# Tuning a nanobody against a bacterial histidine kinase

The target is a bacterial histidine kinase, possibly just one domain of it.

Target sequence: MGKIALAEAEKATDAAHKHAQAEAEKSDQLSKTLGISDEEVMKSAAALVEQAVRAGLTEVQVYRFPNTLCTDHGRAINQQEPGWEDTLTGVPKQLYQFWHKSLRPRGYKLRAQIVDFPGGLPGDVSMTLKWG

Starting nanobody, numbered sequentially along the chain: QVQLQESGGGLVQAGGSLRLSCAASGSISSAEYVDWDRQAPGKQRELVATIYSDGYLRYADSVKGRFTISRDNAKNTVYLQMNSLKPEDTAVYYCNATYPFSGIFTISYWGQGTQVTVSS

Here is the predicted structure of the unmutated complex.
């Protein structure tokens, strides 16, 4: 591998790290917002569901996040193992807790799914709210 | 409410190139990310490329090195430059822009899609 190819590989790795770090910081900030206003989160969820229903859908993606917000980097989610919810941190964890407390009793389901596999490994995770 | 319109699809021979455009009726710079997805007949929709608000780019392994996603915020348009096209790239290509909605939630808008057909 020549010096140019190695330098390009290092730049790509730095960009990915910077991006994941920025997403983690954003998740930390949003976590404070979610914990402050359960009523506002419920209104937002209702509005999002209403828009999806008007479009004829029975599900809607509500969040996408890097696997660095999972303690196992998405392994349990990828393998559909019981207990995957315990791997969540930050906003994903708070979203799960909100769903479990407030949306699950109303009949909504929550799915977590790997959306891409860079280099054959789990990448980003989506969380999808389902009904019907 | 944002509407997206894809264009630039068509018929091309293997090894050829196409550039897809996704024009948005609202601010594309406010999107957290914009995706290009594709769906071939009888197959599940596949995430092809993403451009994030911070400029970070992500590609499916099957297109890395051949496709380039880019954004022109002044024109509210996202592009997918597709080079070295193969018959397996044949699909309807969709753009999808995802915006902050409220708190932790996001909202996504989709275009109607544009057909890309790569002949051998």
């Amino acid at each position: 591998m020549g010096k140019i190819a190695l330098a390009e590989a290092e730049k790509a790795t730095d960009a990915a790290h910077k991006h994941a770090q920025a997403e983690a910081e954003k998740s930390d900030q949003l976590s404070k917002t979610l914990g402050i206003s359960d009523e506002e989160v419920m209104k937002s969820a209702a509005a999002l569901v209403e828009q999806a229903v008007r479009a004829g859908l029975t599900e809607v993606q509500v969040y996408r996040f890097p696997n660095t917000l999972c303690t196992d980097h998405g392994r349990a989610i990828n393998q559909q193992e019981p207990g995957w919810e315990d791997t969540l941190t930050g906003v994903p964890k708070q979203l799960y807790q909100f769903w479990h407390k407030s949306l699950r009793p109303r009949g909504y389901k929550l799915r977590a799914q790997i959306v891409d596999f860079p280099g054959g490994l789990p990448g980003d995770v989506s969380m999808t709210l389902k009904w019907g | 409410q944002v509407q997206l319109q894809e264009s630039g699809g068509g018929l091309v021979q293997a090894g050829g190139s196409l550039r897809l455009s996704c024009a948005a009726s609202g601010s594309i710079s406010s999107a957290e990310y914009v995706d290009w997805d594709r769906q071939a007949p009888g197959k599940q929709r596949e995430l092809v490329a993403t451009i994030y608000s911070d400029g970070y780019l992500r590609y499916a392994d099957s297109v890395k090195g051949r496709f380039t996603i880019s954004r022109d915020n002044a024109k509210n348009t996202v592009y997918l430059q597709m080079n070295s096209l193969k018959p397996e790239d044949t699909a309807v290509y969709y753009c999808n822009a995802t915006y902050p909605f409220s708190g932790i939630f996001t909202i996504s808008y989709w275009g109607q899609g544009t057909q890309v057909t790569v002949s051998s």

Nothing here has been measured: every structure and outcome is a computational prediction.

## CDR3 and the target's helices

The first candidate carries the CDR3 swap F101→Q and ranks far lower than the starting design. The phenylalanine rests against A47 and L48 on a target helix, whereas glutamine only grazes them and S44. Neighbouring binder residues gain contacts, but these apparently cannot make up for a polar amide on a greasy patch.

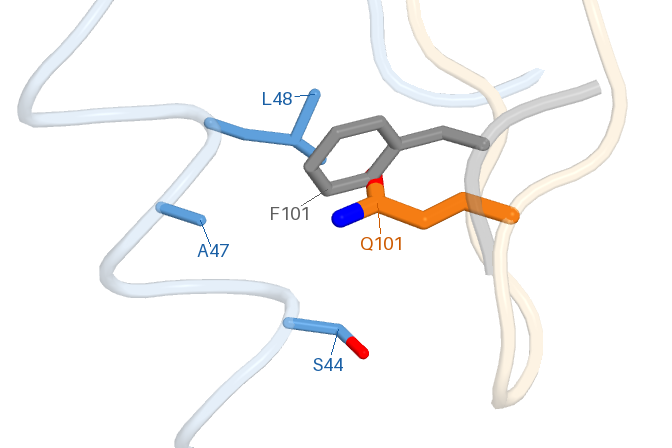
F101→Q beside target S44, A47 and L48, with the old side chain in gray, the new one in orange and the target's residues in blue. Only one of the repeated predictions is pictured each time, with dashes for its possible hydrogen bonds; the description keeps to bonds found in a majority of the models.

With G103→P, also in CDR3, the modelled interaction gets stronger. Glycine hardly reaches target L30, while proline sits against target I36, and the binder's I104 and F105 both pick up target F98. Proline restricts the backbone, so it may hold the loop in a shape that seats these hydrophobic neighbours. This candidate becomes the parent, the best design so far and the base for further swaps.

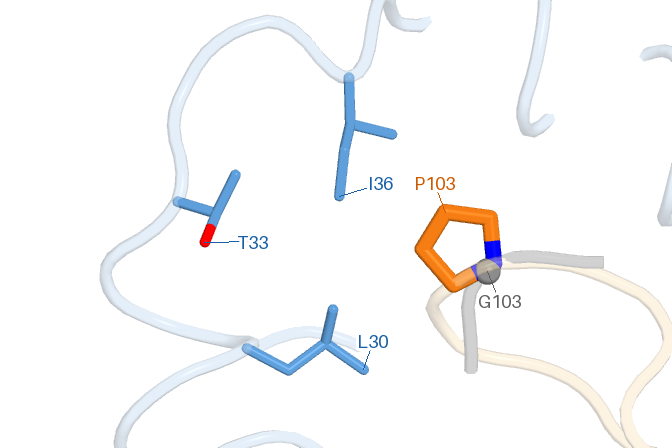
G103→P with target L30, T33 and I36.

Y109→L, at the end of CDR3, is inferior to the parent by the score. Both side chains merely brush target Q51, so the contacts do not explain the drop.

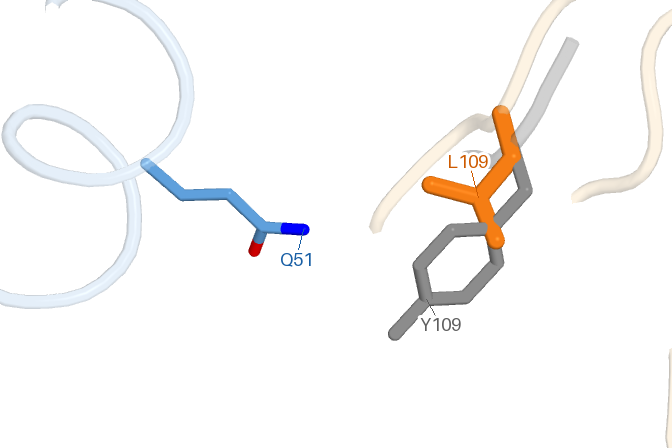
Y109→L near target Q51.

Back at position 101, F101→N ranks lower. Asparagine makes a hydrogen bond to target S44 but gives up the ring's packing against S44, A47 and L48. The bond seems a poor trade for that nonpolar cover.

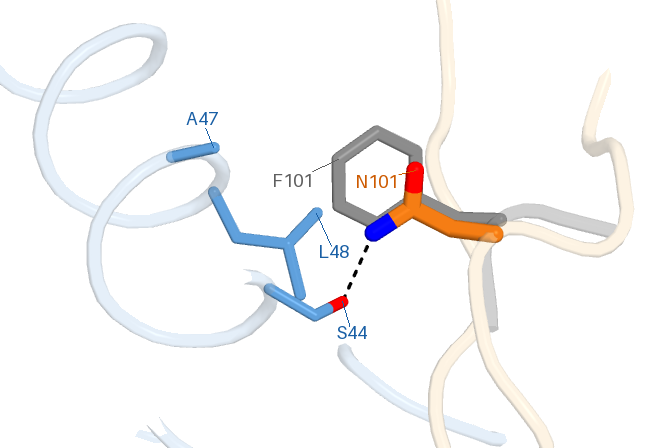
F101→N with target S44, A47 and L48.

F101→L strengthens the modelled interaction. Leucine keeps the packing against target S44 and L48, and the binder's framework residue L47 now meets target D116. The site seems to suit a hydrophobic side chain without needing an aromatic one. The parent now carries P103 and L101.

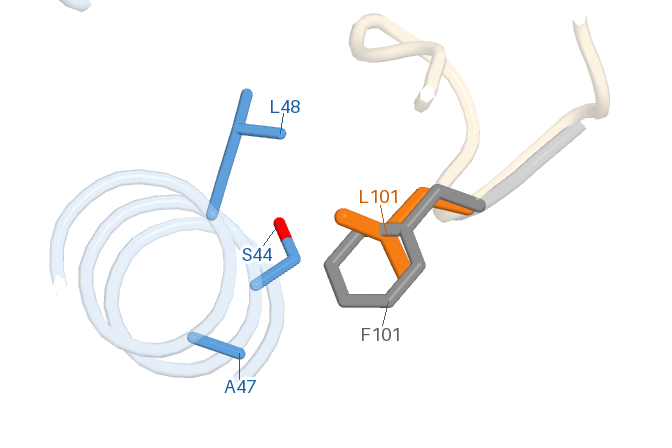
F101→L with target S44, A47 and L48.

## CDR2, the acidic loop and the strand edge

The CDR2 swap R58→Y gives a weaker modelled interaction. Arginine forms salt bridges with D116 and D124 in a target loop, while tyrosine just leans on D116. The likely cost is leaving those acidic groups without their positive partner.

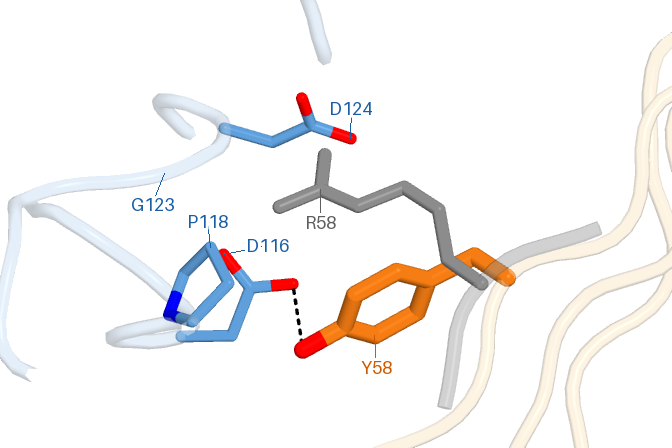
R58→Y with target D116, P118, G123 and D124.

The next candidate combines D54→L and R58→K in CDR2 with S108→R in CDR3, and it is superior by the score. Position 54 trades a hydrogen bond to target H19 for a faint touch on A22. Lysine at 58 preserves the salt bridges to target D116 and D124. Where serine hardly reached target Q61, R108 hydrogen-bonds to it and adds a backbone hydrogen bond with Q51, though it also sits near the like-charged target R64. No single swap can be given the credit, and all three pass into the new parent.

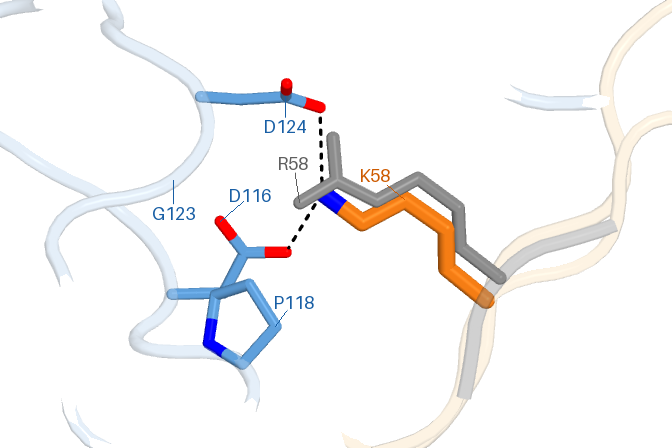
R58→K with target D116, P118, G123 and D124.

T106→W in CDR3 ranks lower. Both residues pair backbone to backbone with V62 on a target strand, and both lie against Y63. Threonine also hydrogen-bonds to the V62 backbone through its side chain, and losing that small, well-placed hydroxyl is the probable cost.

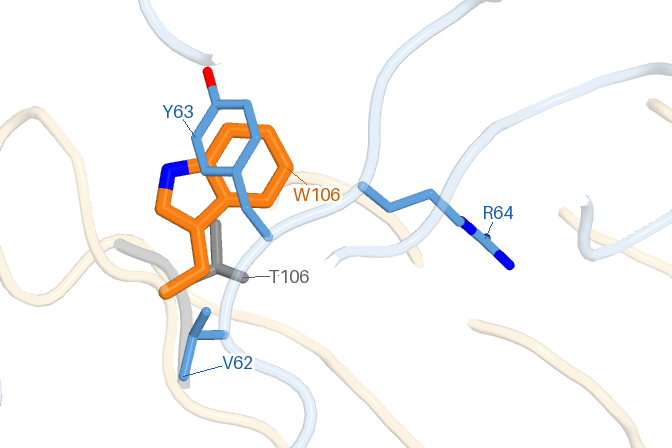
T106→W with target V62, Y63 and R64.

## Around target K26, H19 and R64

In CDR1, E32→Y makes the modelled interaction much weaker. Glutamate forms a salt bridge with target K26, which tyrosine scarcely contacts, and the binder's R108 loses its backbone bond to target Q51. The swap does remove a negative charge from beside target E23, but the salt bridge appears to matter more.

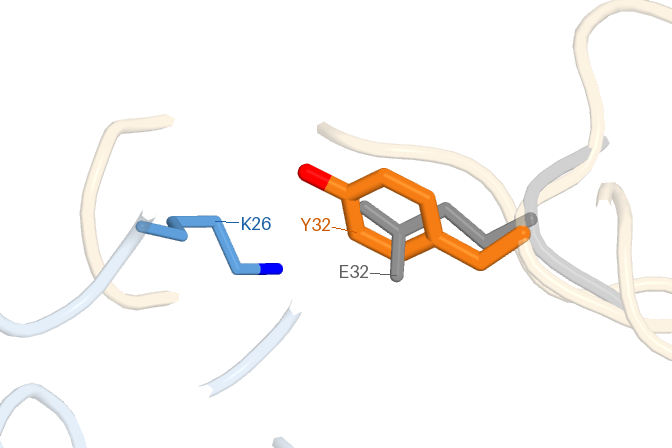
E32→Y beside target K26.

By the score, the CDR2 swap T50→Y is inferior. Threonine is barely in reach of target R64, whereas tyrosine packs against it and hydrogen-bonds to D124. Other contacts shift, however: the binder's K58 loses its salt bridge to target D124, Y33 moves its hydrogen bond from target Q61 to H19, and R108 loses its backbone bond to Q51. The large ring probably crowds a network that already fits.

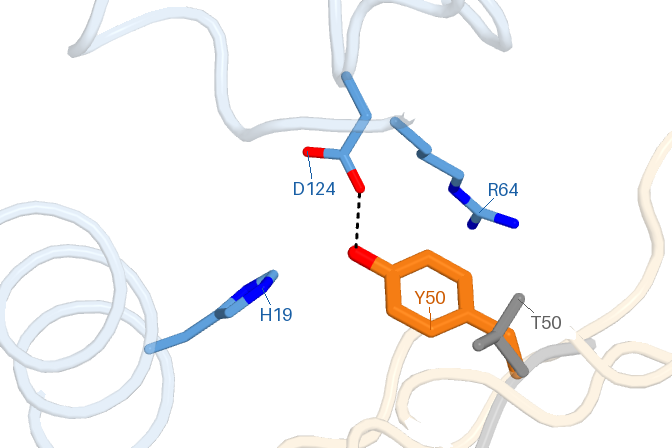
T50→Y with target H19, R64 and D124.

L54→A ranks about level with the parent, which keeps its leucine. That residue only skims target A22, and alanine makes no lasting contact, so the leucine side chain seems to contribute little.

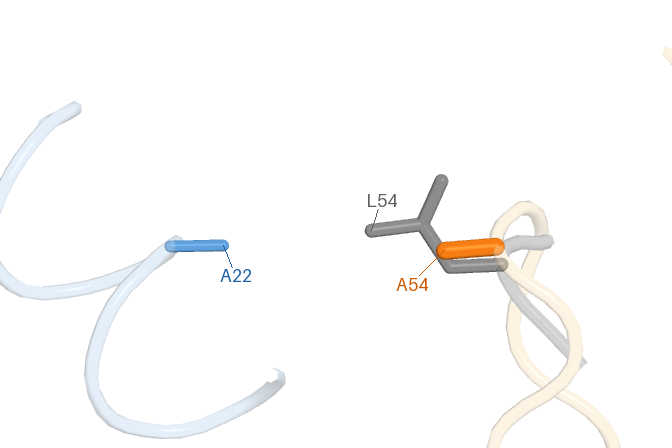
L54→A near target A22.

Lengthening a CDR1 acid with D35→E weakens the modelled interaction. The salt bridge to target R64 survives, but the binder's K58 now lies close to that same arginine. The extra methylene may rearrange the cluster enough to bring these positive charges together.

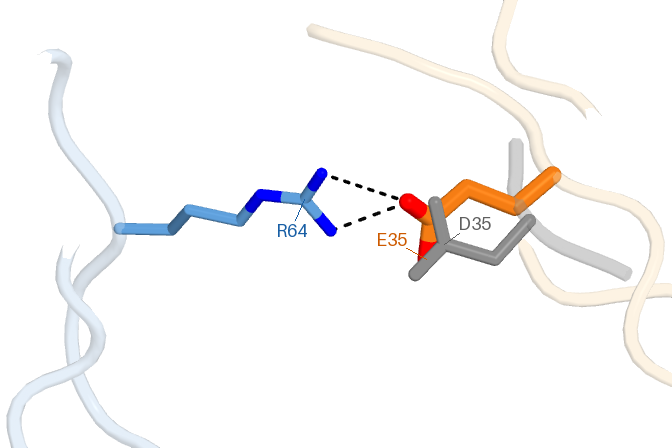
D35→E beside target R64.

## The hydrophobic pocket and the neighbouring strand

A candidate combining T50→Y with the CDR3 swaps I104→R and F105→Y ranks far lower. The prediction cannot place it on the target with confidence, so there are no new contacts to read. In the parent, I104 nestles among target V41, V91, L95 and F98, and F105 fills a pocket lined by V41, S44, A45, L48, V62, L95 and F98. Burying a charge and a hydroxyl there would plausibly be costly. T50→Y did less harm alone, which points toward the CDR3 pair without separating them.

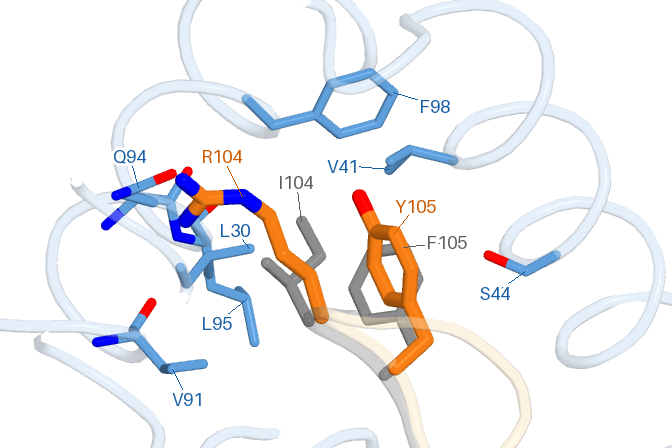
I104→R and F105→Y laid onto the parent's pose, with target L30, V41, S44, V91, Q94, L95 and F98.

D35→W is far inferior by the score and likewise yields no reliable pose. Tryptophan cannot replace aspartate's salt bridge with target R64, and its bulk may be hard to accommodate.

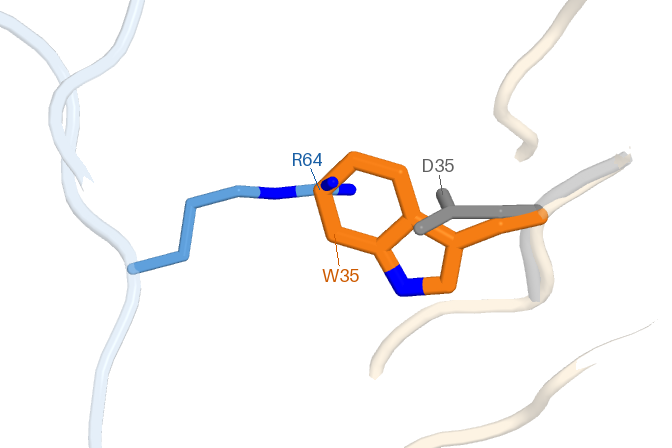
D35→W laid onto the parent's pose, beside target R64.

With F105→D alone, the candidate ranks far lower, and its position on the target is uncertain. A short, charged side chain replaces the ring that fills the pocket. That would be expected to leave a cavity and strip water from a carboxylate with no positive partner.

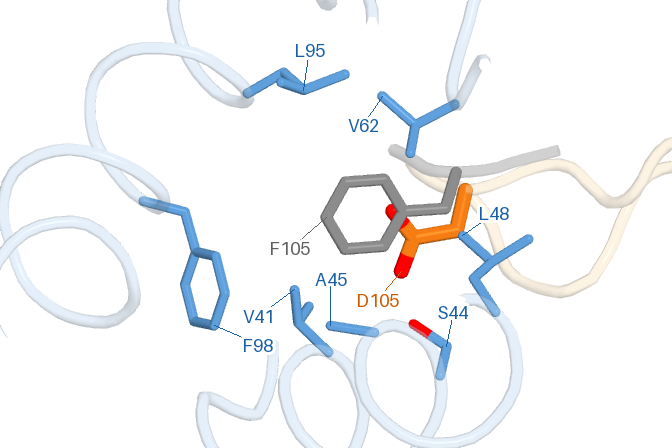
F105→D laid onto the parent's pose, with target V41, S44, A45, L48, V62, L95 and F98.

The modelled interaction gets much weaker with L101→S. Serine only brushes target S44 and L48, where leucine packs, and the binder's R108 loses its backbone bond to target Q51. Together with glutamine and asparagine, this suggests that position 101 needs nonpolar bulk.

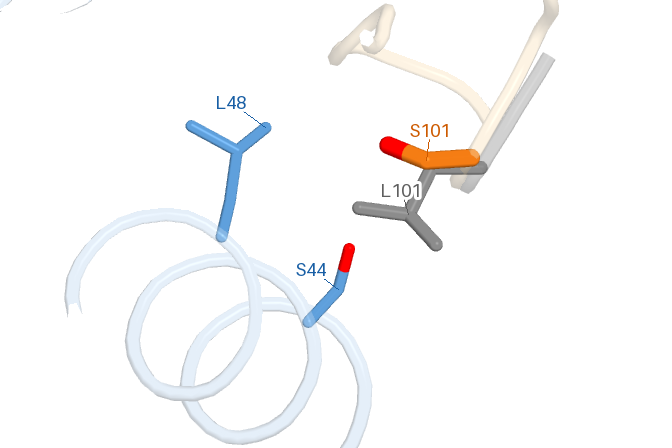
L101→S with target S44 and L48.

D35→Q ranks far below the parent. The salt bridge to target R64 becomes a neutral hydrogen bond, and the binder's K58 again sits near that arginine. Since the similarly sized glutamate costs less, both negative charge and short reach appear to matter here.

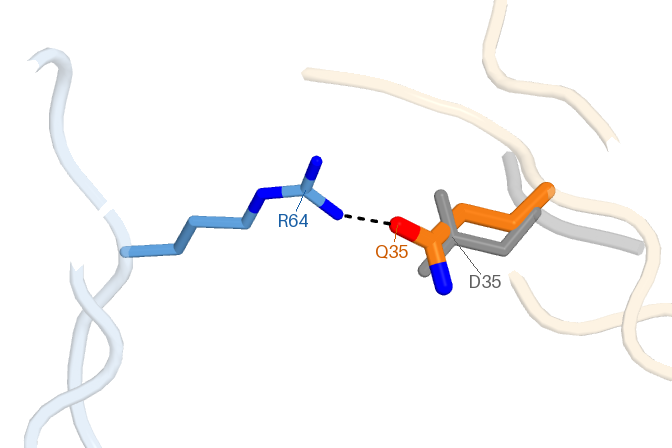
D35→Q beside target R64.

Y33→I in CDR1 leaves the modelled interaction about unchanged, and the parent stays. Isoleucine drops the hydrogen bond to target Q61 but still packs against R64, while the binder's L47 regains contact with target D116. That hydrogen bond looks dispensable, at least with the packing preserved.

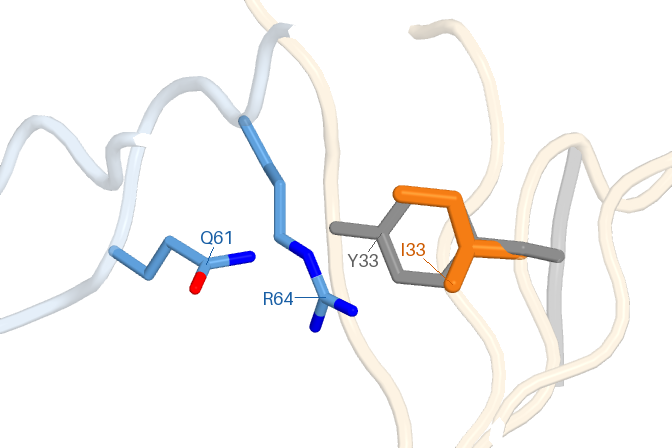
Y33→I with target Q61 and R64.

## The whole interface

The best design carries D54→L, R58→K, F101→L, G103→P and S108→R. It ranks far higher than the starting nanobody, and its interface is predicted with confidence.

Final sequence: QVQLQESGGGLVQAGGSLRLSCAASGSISSAEYVDWDRQAPGKQRELVATIYSLGYLKYADSVKGRFTISRDNAKNTVYLQMNSLKPEDTAVYYCNATYPLSPIFTIRYWGQGTQVTVSS

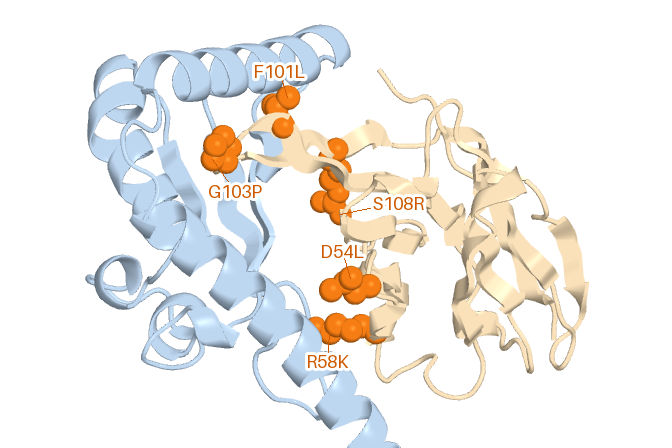
The final complex, with the target in pale blue, the binder in pale orange and the side chains that differ from the start as orange spheres.

Against this target, the predictions favor a hydrophobic CDR3 set against the helices. That means leucine at binder position 101 over target L48, proline at 103 (against target L30 in the final model), and nonpolar I104 and F105 in the pocket around target V41, L95 and F98. Next to these, T106 suits the target's V62 strand edge, offering both backbone pairing and a hydroxyl.

Around that core, the predictions favor matched charges: binder E32 for target K26, the short D35 for R64, and lysine or arginine at 58 for D116 and D124. Binder Y52 and Y56 cover target H19 and R108 reaches Q51 and Q61, though none is tested alone. Positions 33 and 54 show some freedom.

The swaps to avoid put polar residues at 101, charge in the pocket, or bulky rings at 35, 50 or 106. The predictions also disfavor leucine for Y109, and any of the tested swaps that give up a salt bridge, even when packing or a hydrogen bond comes in its place.